The surface that this nanobody covers on mobile mystery protein B, from Hyphomicrobiales, is mostly helical. Leucine, isoleucine, methionine and valine side chains form a hydrophobic patch, with a histidine and a loop phenylalanine alongside and charged residues around the rim. All structures and binding changes here are computed predictions, not experimental observations.

The target sequence is: IGIDPVQIGVQLRGLMDDARYWADNNTYSAIEVAVRLHHKLVFIHPFPNGNGRHARIMADVVLEKIYGAEPIDWTSGSNLQKMSERRAAYIAALKAADNYDLEPMLAFVGPGVS

The starting nanobody is: EVQLQASGGGFVQPGGSLRLSCAASGSTDSILFIGWFRQAPGKEREFVSAISLGRSGGSYYADSVKGRFTISRDNSKNTVYLQMNSLRAEDTATYYCAPTFLPYSGDPYGYWGQGTQVTVSS

The two are predicted to dock like this:
């Protein structure tokens, strides 16, 4: 999973151009843009580690700066048991997104963006 | 477009400290991250640190500077700072600040100003 390291910069530039286009043209809702951005950054895998963290931070900053929306609560329901369950749901949502099904990730981020 | 200007460089002995400033002229509404990059003579520009301009924050550091450098921002002055402590000869470079979306190994995008020279030498 991921892309050829030589192409990482090109793909990231294209992703930012896509995000700008989506925002300018209202192609997707704010939360849908955030989810699509998040998934593509995880898929591009630009770093050895920390790709999920960066993807989540990027999604949140786009929501705030471009859409004026509240950031996603990635840790909602935090106790040790609920954190384990939430991580499993997040991983499952990423796998669904790899197969072009964004609904689990949209459900995961939930109505915290309204 | 916003213009970013790096300043605060200088000469310092090993073990010393410097604080670099990245001042933005204009609105940063279109900028998601500001990153510090450095380039030593004969080497490629490399990532040093970055900070999210979102309310929730988020800071990134190259492994070579973790624990020694701290990035911060002052929204009232539209300025990002890089506090550099425990400086080593290997930190000698021209430092630039620029918009970025790929911390760690990312390239800057958009315009960046003249760099600021940091020289660490006995």
């Amino acid at each position: 999973i991921g892309i050829d390291p030589v192409q990482i910069g090109v793909q990231l530039r294209g992703l930012m151009d896509d995000a700008r286009y989506w925002a300018d043209n209202n192609t997707y809702s704010a939360i849908e843009v955030a989810v699509r951005l998040h998934h593509k950054l995880v898929f591009i895998h630009p770093f050895p580690n920390g790709n999920g963290r960066h993807a989540r931070i990027m999604a949140d900053v786009v929501l705030e700066k471009i859409y004026g929306a509240e950031p996603i609560d990635w840790t909602s329901g935090s106790n040790l048991q609920k954190m384990s369950e939430r991580r499993a749901a997040y991983i499952a949502a990423l796998k669904a997104a790899d197969n072009y099904d964004l609904e689990p990730m949209l459900a995961f981020v939930g109505p915290g963006v309204s | 477009e916003v213009q970013l200007q790096a300043s605060g460089g200088g000469f310092v002995q090993p073990g010393g400290s410097l604080r670099l400033s990245c001042a933005a002229s204009g609105s940063t509404d279109s900028i998601l991250f500001i990153g510090w990059f450095r380039q030593a003579p004969g080497k490629e520009r490399e990532f040093v640190s970055a900070i999210s301009l979102g309310r929730s924050g988020g800071s990134y550091y190259a492994d070579s500077v973790k624990g020694r450098f701290t990035i911060s921002r002052d929204n009232s002055k539209n300025t990002v700072y890089l506090q550099m402590n425990s400086l080593r000869a290997e930190d000698t470079a021209t430092y630039y600040c620029a918009p970025t979306f790929l911390p760690y190994s990312g390239d800057p995008y958009g315009y960046w100003g003249q760099g600021t020279q940091v020289t660490v030498s006995s």

Numbering runs sequentially along each chain and follows no antibody scheme. At the start, the binder's CDR1 lays L32 and F33 along the target helix running from H54 to K65. CDR2 reaches target E64 and E70, while CDR3 covers target L12, R13, M16 and F47. Each trial modifies the parent sequence, meaning the best design so far.

Trial 1 is D29Y/P103W. In the binder, D29 of CDR1 only grazes target K65, and P103 of CDR3 rests on target H54. The variant is expected to be a stronger binder and becomes the parent sequence. The pose shifts, with W103 spreading over target F47, R53, H54 and I57, while Y29 lies against target R20 and hydrogen-bonds to D24 and, through its backbone, K65. The indole plausibly buries more surface than proline, though this pair alone cannot assign the credit.

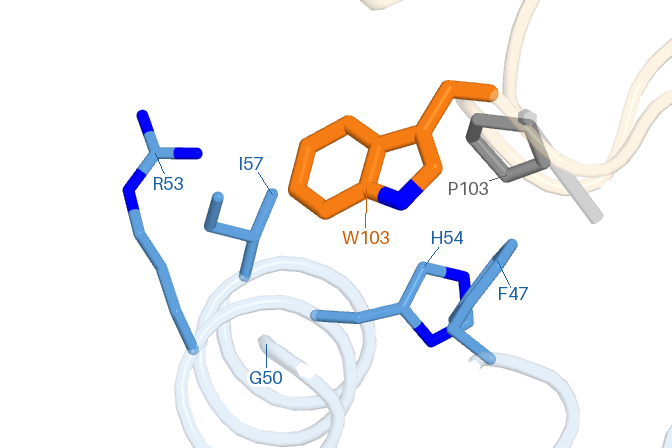
P103W is shown among target F47, G50, R53, H54 and I57, with the old side chain gray, the new one orange and target residues blue. Here and below, any dashes link polar atoms that lie close in one sampled model; the discussion ignores those that don't recur across predictions.

Trial 2, L53F/P108V, changes a CDR2 leucine lying against target K65 and a CDR3 proline sitting on target G9. A weaker binder is expected, so neither replacement stays. V108 reaches target L12 and R13, but F53 hardly meets K65, and CDR1 loses hydrogen bonds to target D24 and K65. The ring may fit poorly, or the loop may miss proline's rigidity.

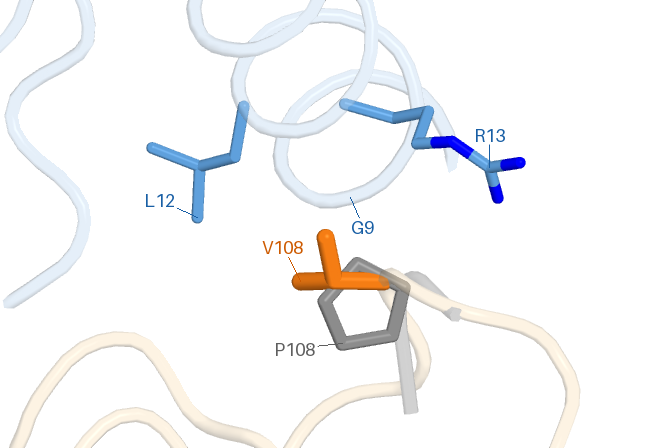
P108V is shown with target G9, L12 and R13.

Trial 3 makes the reversion Y29D, removing the tyrosine that touches target R20, D24 and K65. Predicted binding is about the same, and the parent sequence keeps Y29. The aspartate only brushes target R20 and K65, so the tyrosine's contacts seem dispensable, which points to P103W as the source of the gain in trial 1.

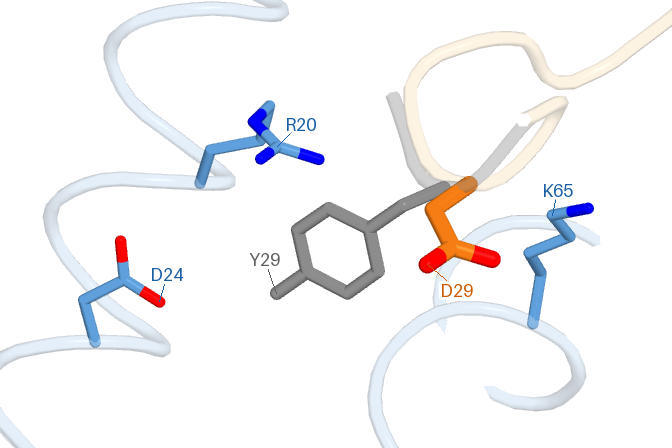
Y29D is shown beside target R20, D24 and K65.

In trial 4, F33L/G54R/R55T, the binder's original F33 covers target I57, M58 and V61, G54 skims V61, E64 and K65, and R55 leans on E64. This is expected to be a much weaker binder and is dropped. No reliable pose emerges, so there are no new contacts to read. Lost aromatic packing and crowding at position 54 are both possible causes.

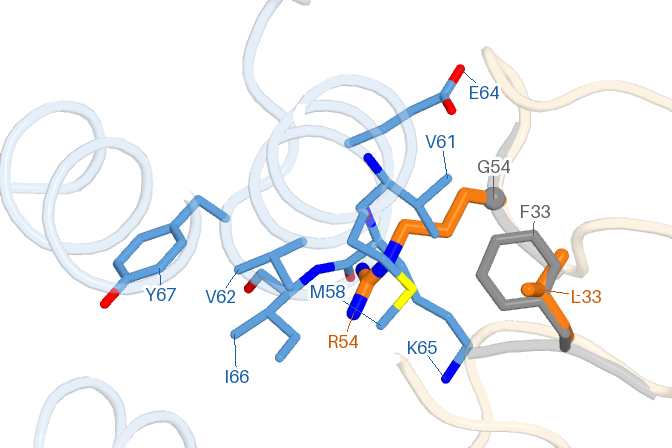
F33L and G54R are laid onto the parent pose, with target M58, V61, V62 and E64 through Y67.

Trial 5, G54V/Y104H, replaces that same glycine along with a CDR3 tyrosine that contacts target I8, L12 and F47. The parent sequence stands, as the variant is expected to bind more weakly. V54 now presses on target V61, E64 and K65, but CDR1 loses hydrogen bonds to D24 and K65, and H104 retains only F47. The added packing probably fails to repay those losses.

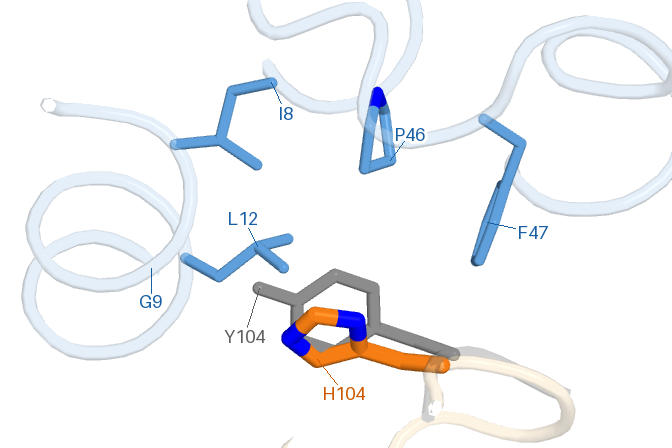
Y104H is shown with target I8, G9, L12, P46 and F47.

Trial 6 is the single replacement P108E, at the binder proline on target G9. The prediction is a much weaker binder with no dependable pose, and proline stays. In this sequence, CDR3 may need the proline's constraint, or may have nowhere to put a carboxylate.

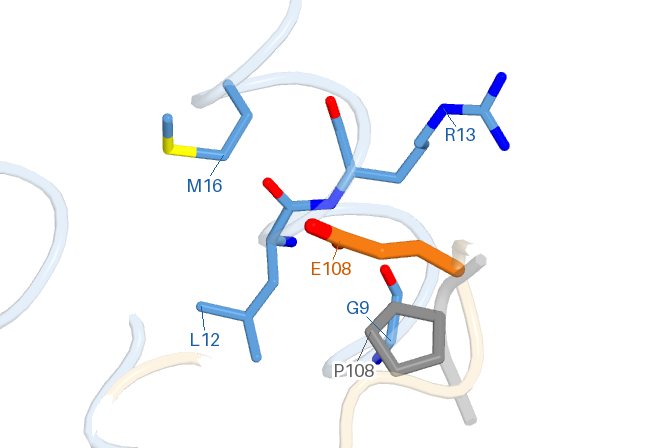
P108E is laid onto the parent pose near target G9, L12, R13 and M16.

Trial 7 combines F33Y/L102Y/Y109F. Binder F33 sits on target I57, M58 and V61, L102 lies on H54 and I57, and Y109 lightly touches R13 and M16. The combination is expected to be a far weaker binder and is discarded. Its placement is uncertain, but added hydroxyls and bulk at positions 33 and 102 could be hard to bury against the helix.

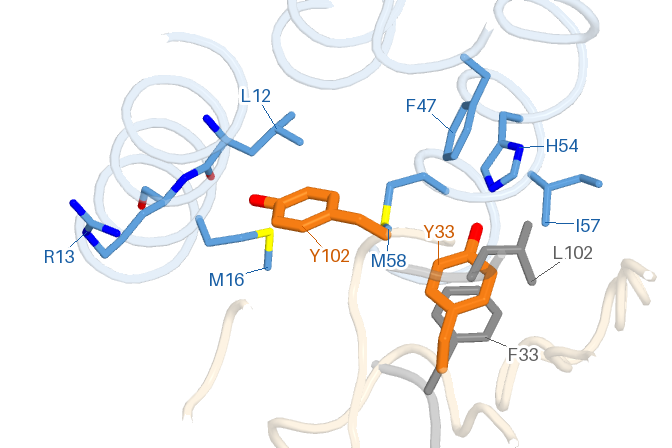
F33Y and L102Y are shown with target L12, R13, M16, F47, H54, I57 and M58.

Trial 8, F33I/W103Y/Y104D, changes the binder's F33 on the hydrophobic patch, W103 on target F47, R53, H54 and I57, and Y104 on target I8, L12 and F47. Much weaker binding is expected, and the parent sequence is unchanged. The variant finds no convincing pose, perhaps because it gives up so much nonpolar surface while bringing a charge toward hydrophobic residues.

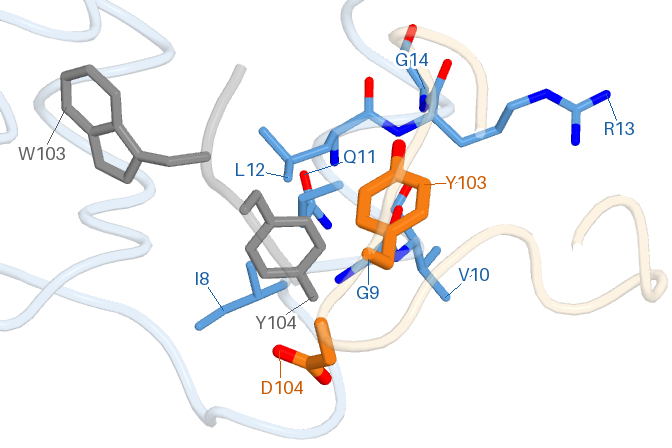
W103Y and Y104D are laid onto the parent pose beside target I8 through G14.

Trial 9 is F101L, at a CDR3 residue whose ring contacts target L12 and M16 and whose backbone hydrogen-bonds to target H54. This one is expected to be a stronger binder, and L101 is carried forward. Leucine keeps the same partners, while binder L32 loses target M16 and binder P108 loses target G9. The contacts do not explain the gain, though leucine may simply fit more comfortably.

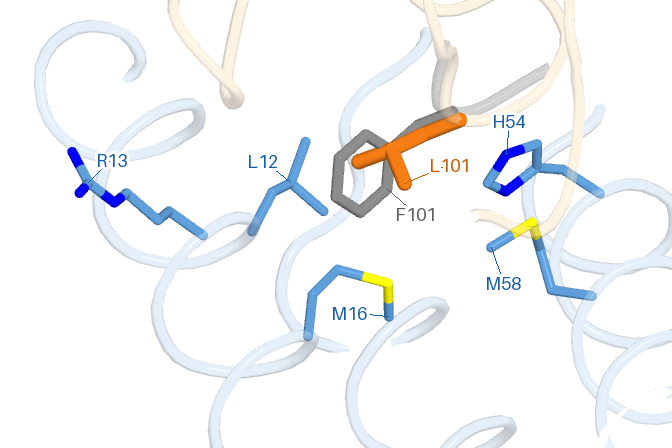
F101L is shown with target L12, R13, M16, H54 and M58.

Trial 10 is Y29D/L32W/Y104F. Binder Y29 now makes a backbone hydrogen bond to target K65, L32 nestles against V61, V62, K65 and I66, and Y104 covers I8, L12, P46 and F47. The result is expected to be a much weaker binder and is set aside. Without a trustworthy pose, crowding by the indole is only a guess.

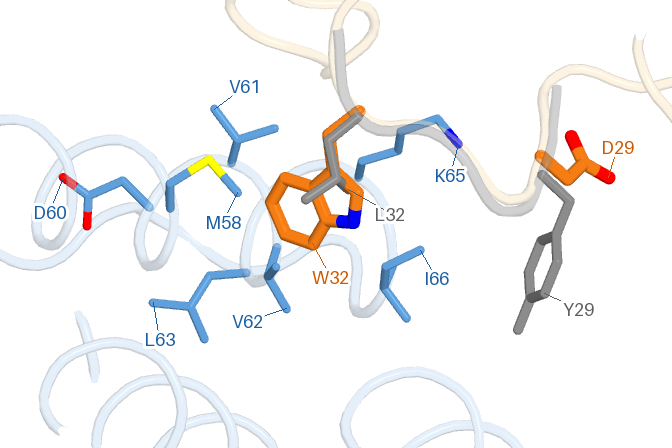
L32W and Y29D are laid onto the parent pose, with target residues including M58, V61, V62, K65 and I66.

Trial 11 takes L32W alone, replacing the leucine on target V61, V62, K65 and I66. It is expected to bind far more weakly, so the parent sequence keeps leucine. W32 gains target M16 and M58, retains V61, V62 and K65, and loses I66. Reaching more residues need not mean fitting better, and the ring may sit awkwardly with the rest of this interface.

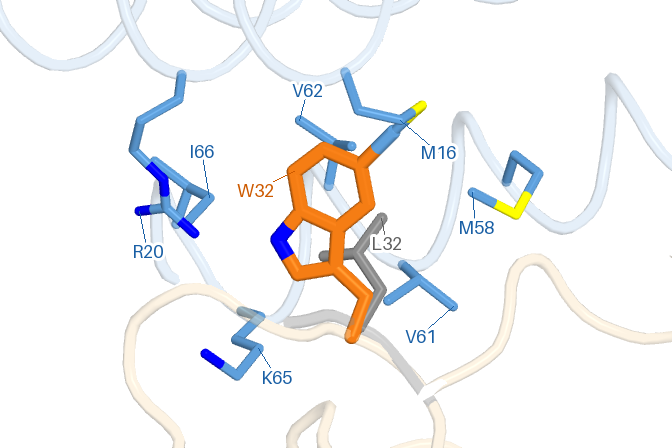
L32W is shown with target M16, R20, M58, V61, V62, K65 and I66.

Trial 12 pairs Y29D/L32W, changing the tyrosine whose backbone bonds to target K65 and the same leucine beside target V62 and I66. A much weaker binder is again expected, and the pair is not kept. No pose can be assigned with confidence, but shrinking residue 29 apparently does nothing to accommodate the tryptophan.

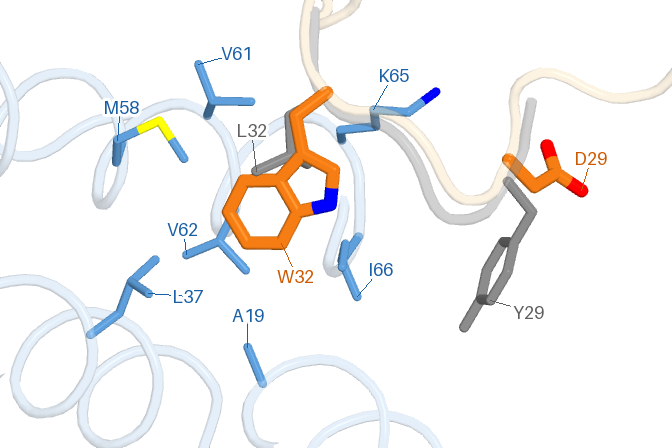
L32W and Y29D are shown with target A19, L37, M58, V61, V62, K65 and I66.

Trial 13 is L32W/W103S/P108E. Binder L32 contacts target V61, V62, K65 and I66, W103 spans F47, R53, H54 and I57, and P108 just reaches R13. The variant is expected to be a stronger binder, and all three replacements enter the parent sequence. W32 keeps all the leucine's partners, including I66, and adds target M16 and R20. S103 touches only target F47, while E108 rests on target G9 and forms a backbone hydrogen bond with R13. Binder L102 also moves from target H54 and I57 to M58.

L32W and P108E were each very unfavorable alone, so the effects seem to depend on one another. Perhaps a small residue at 103 lets CDR3 resettle and leaves room for the indole at 32, though no variant tests W103S by itself.

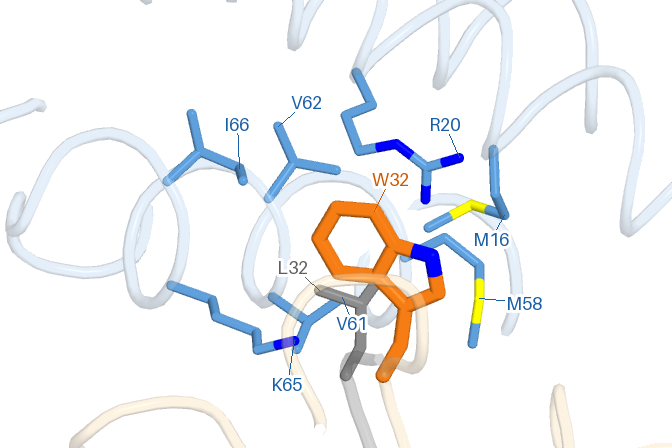
L32W is shown amid target M16, R20, M58, V61, V62, K65 and I66.

Trial 14, S103G/Y109W, alters the binder serine on target F47 and the tyrosine now lying against target R13. It is expected to be a much weaker binder and goes no further. No credible pose is available, but glycine could loosen the loop, or tryptophan could be too large beside the arginine.

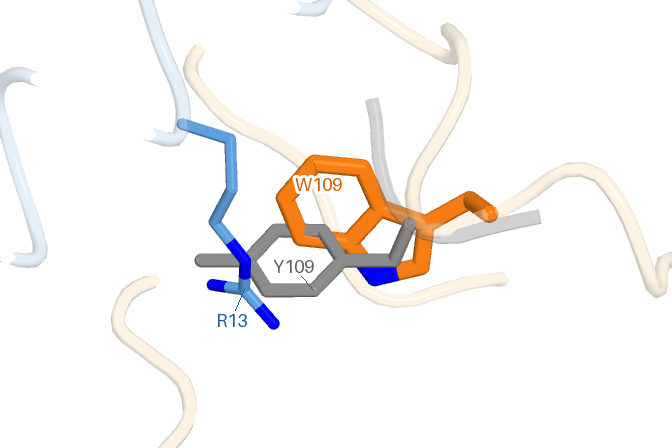
Y109W is shown next to target R13.

Trial 15 is Y29D/G58K. Binder Y29 lies on target R20 and hydrogen-bonds to D24 and K65, whereas G58 in CDR2 has no persistent target contact. A stronger binder is expected, and both replacements are adopted. D29 makes backbone hydrogen bonds with target R20 and K65, binder L102 regains target I57, and K58 has no steady partner. Aspartate may suit its basic neighbors, but it was neutral in trial 3, and an indirect effect of the lysine cannot be excluded.

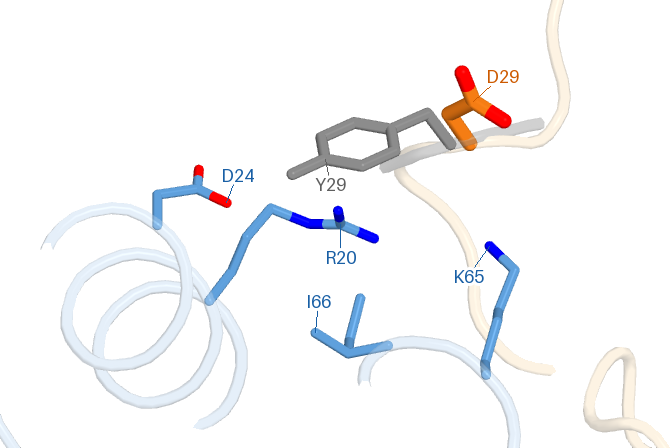
Y29D is shown with target R20, D24, K65 and I66.

Trial 16, G54D/S103W, replaces the binder glycine skimming target V61, E64 and K65 and the serine on target F47. The variant is expected to be a weaker binder, leaving the parent sequence as it is. D54 presses on the glycine's neighbors, bringing its charge close to target E64, and binder S56 loses its backbone hydrogen bond to that glutamate. W103 lies on target I8, L12, P46 and F47, without its earlier hold on H54 and I57. Repulsion and a displaced indole could each contribute.

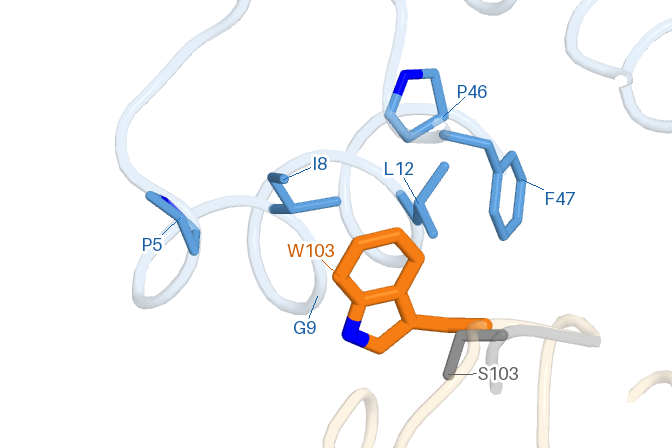
S103W is shown with target P5, I8, G9, L12, P46 and F47.

Trial 17 is F33L alone, at the binder ring covering target I57, M58 and V61. Binding is expected to be far weaker, and phenylalanine stays. The variant has no reliable pose, which suggests that hydrophobicity is insufficient here without the ring's size and flat shape. This replacement could by itself account for trial 4.

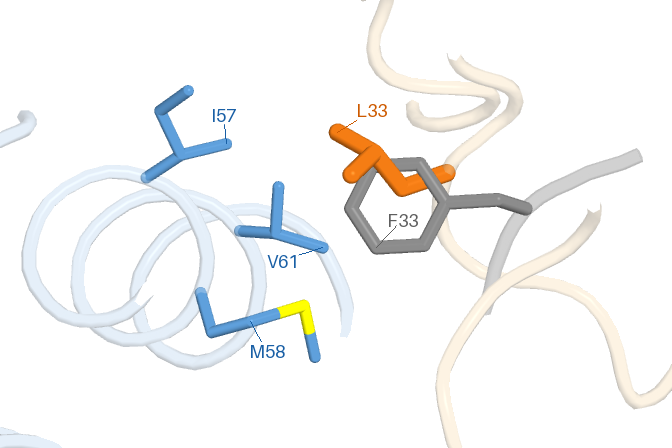
F33L is shown with target I57, M58 and V61.

The best design is that of trial 15, which differs from the start by L32W/G58K/F101L/P103S/P108E. It is expected to be a much stronger binder than the starting nanobody, although its interface is predicted with only moderate confidence.

Its sequence is: EVQLQASGGGFVQPGGSLRLSCAASGSTDSIWFIGWFRQAPGKEREFVSAISLGRSGKSYYADSVKGRFTISRDNSKNTVYLQMNSLRAEDTATYYCAPTLLSYSGDEYGYWGQGTQVTVSS

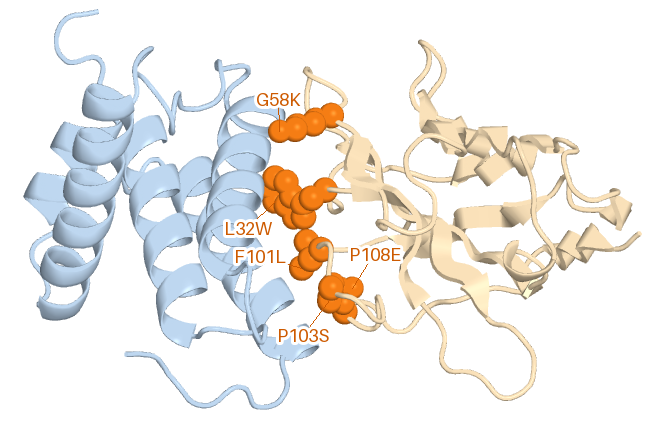
The whole final complex is shown with the target pale blue, the binder pale orange and the side chains that differ from the start as orange spheres.

The predictions favor a binder with a closely fitted hydrophobic center. That means phenylalanine at 33 on target I57, M58 and V61, leucine at 101 on target L12, R13 and M16, and leucine at 102 on target I57 and M58. Tryptophan at 32 bridges from target M16 and R20 to V61, V62, K65 and I66, but is favored only alongside serine at 103 and glutamate at 108, so these are best treated as a set. At the rim, the favored design is polar, with CDR1 backbone hydrogen bonds to target K65 and R20, binder S56 bonded to target E64, and binder R55 in a salt bridge with target E70.

The predictions argue against replacing binder F33 and against introducing L32W or P108E alone. Variants with tryptophan at both 32 and 103, a side chain at 54 or a replacement of Y104 also fare poorly, though the changes at 54 and 104 never appear in isolation.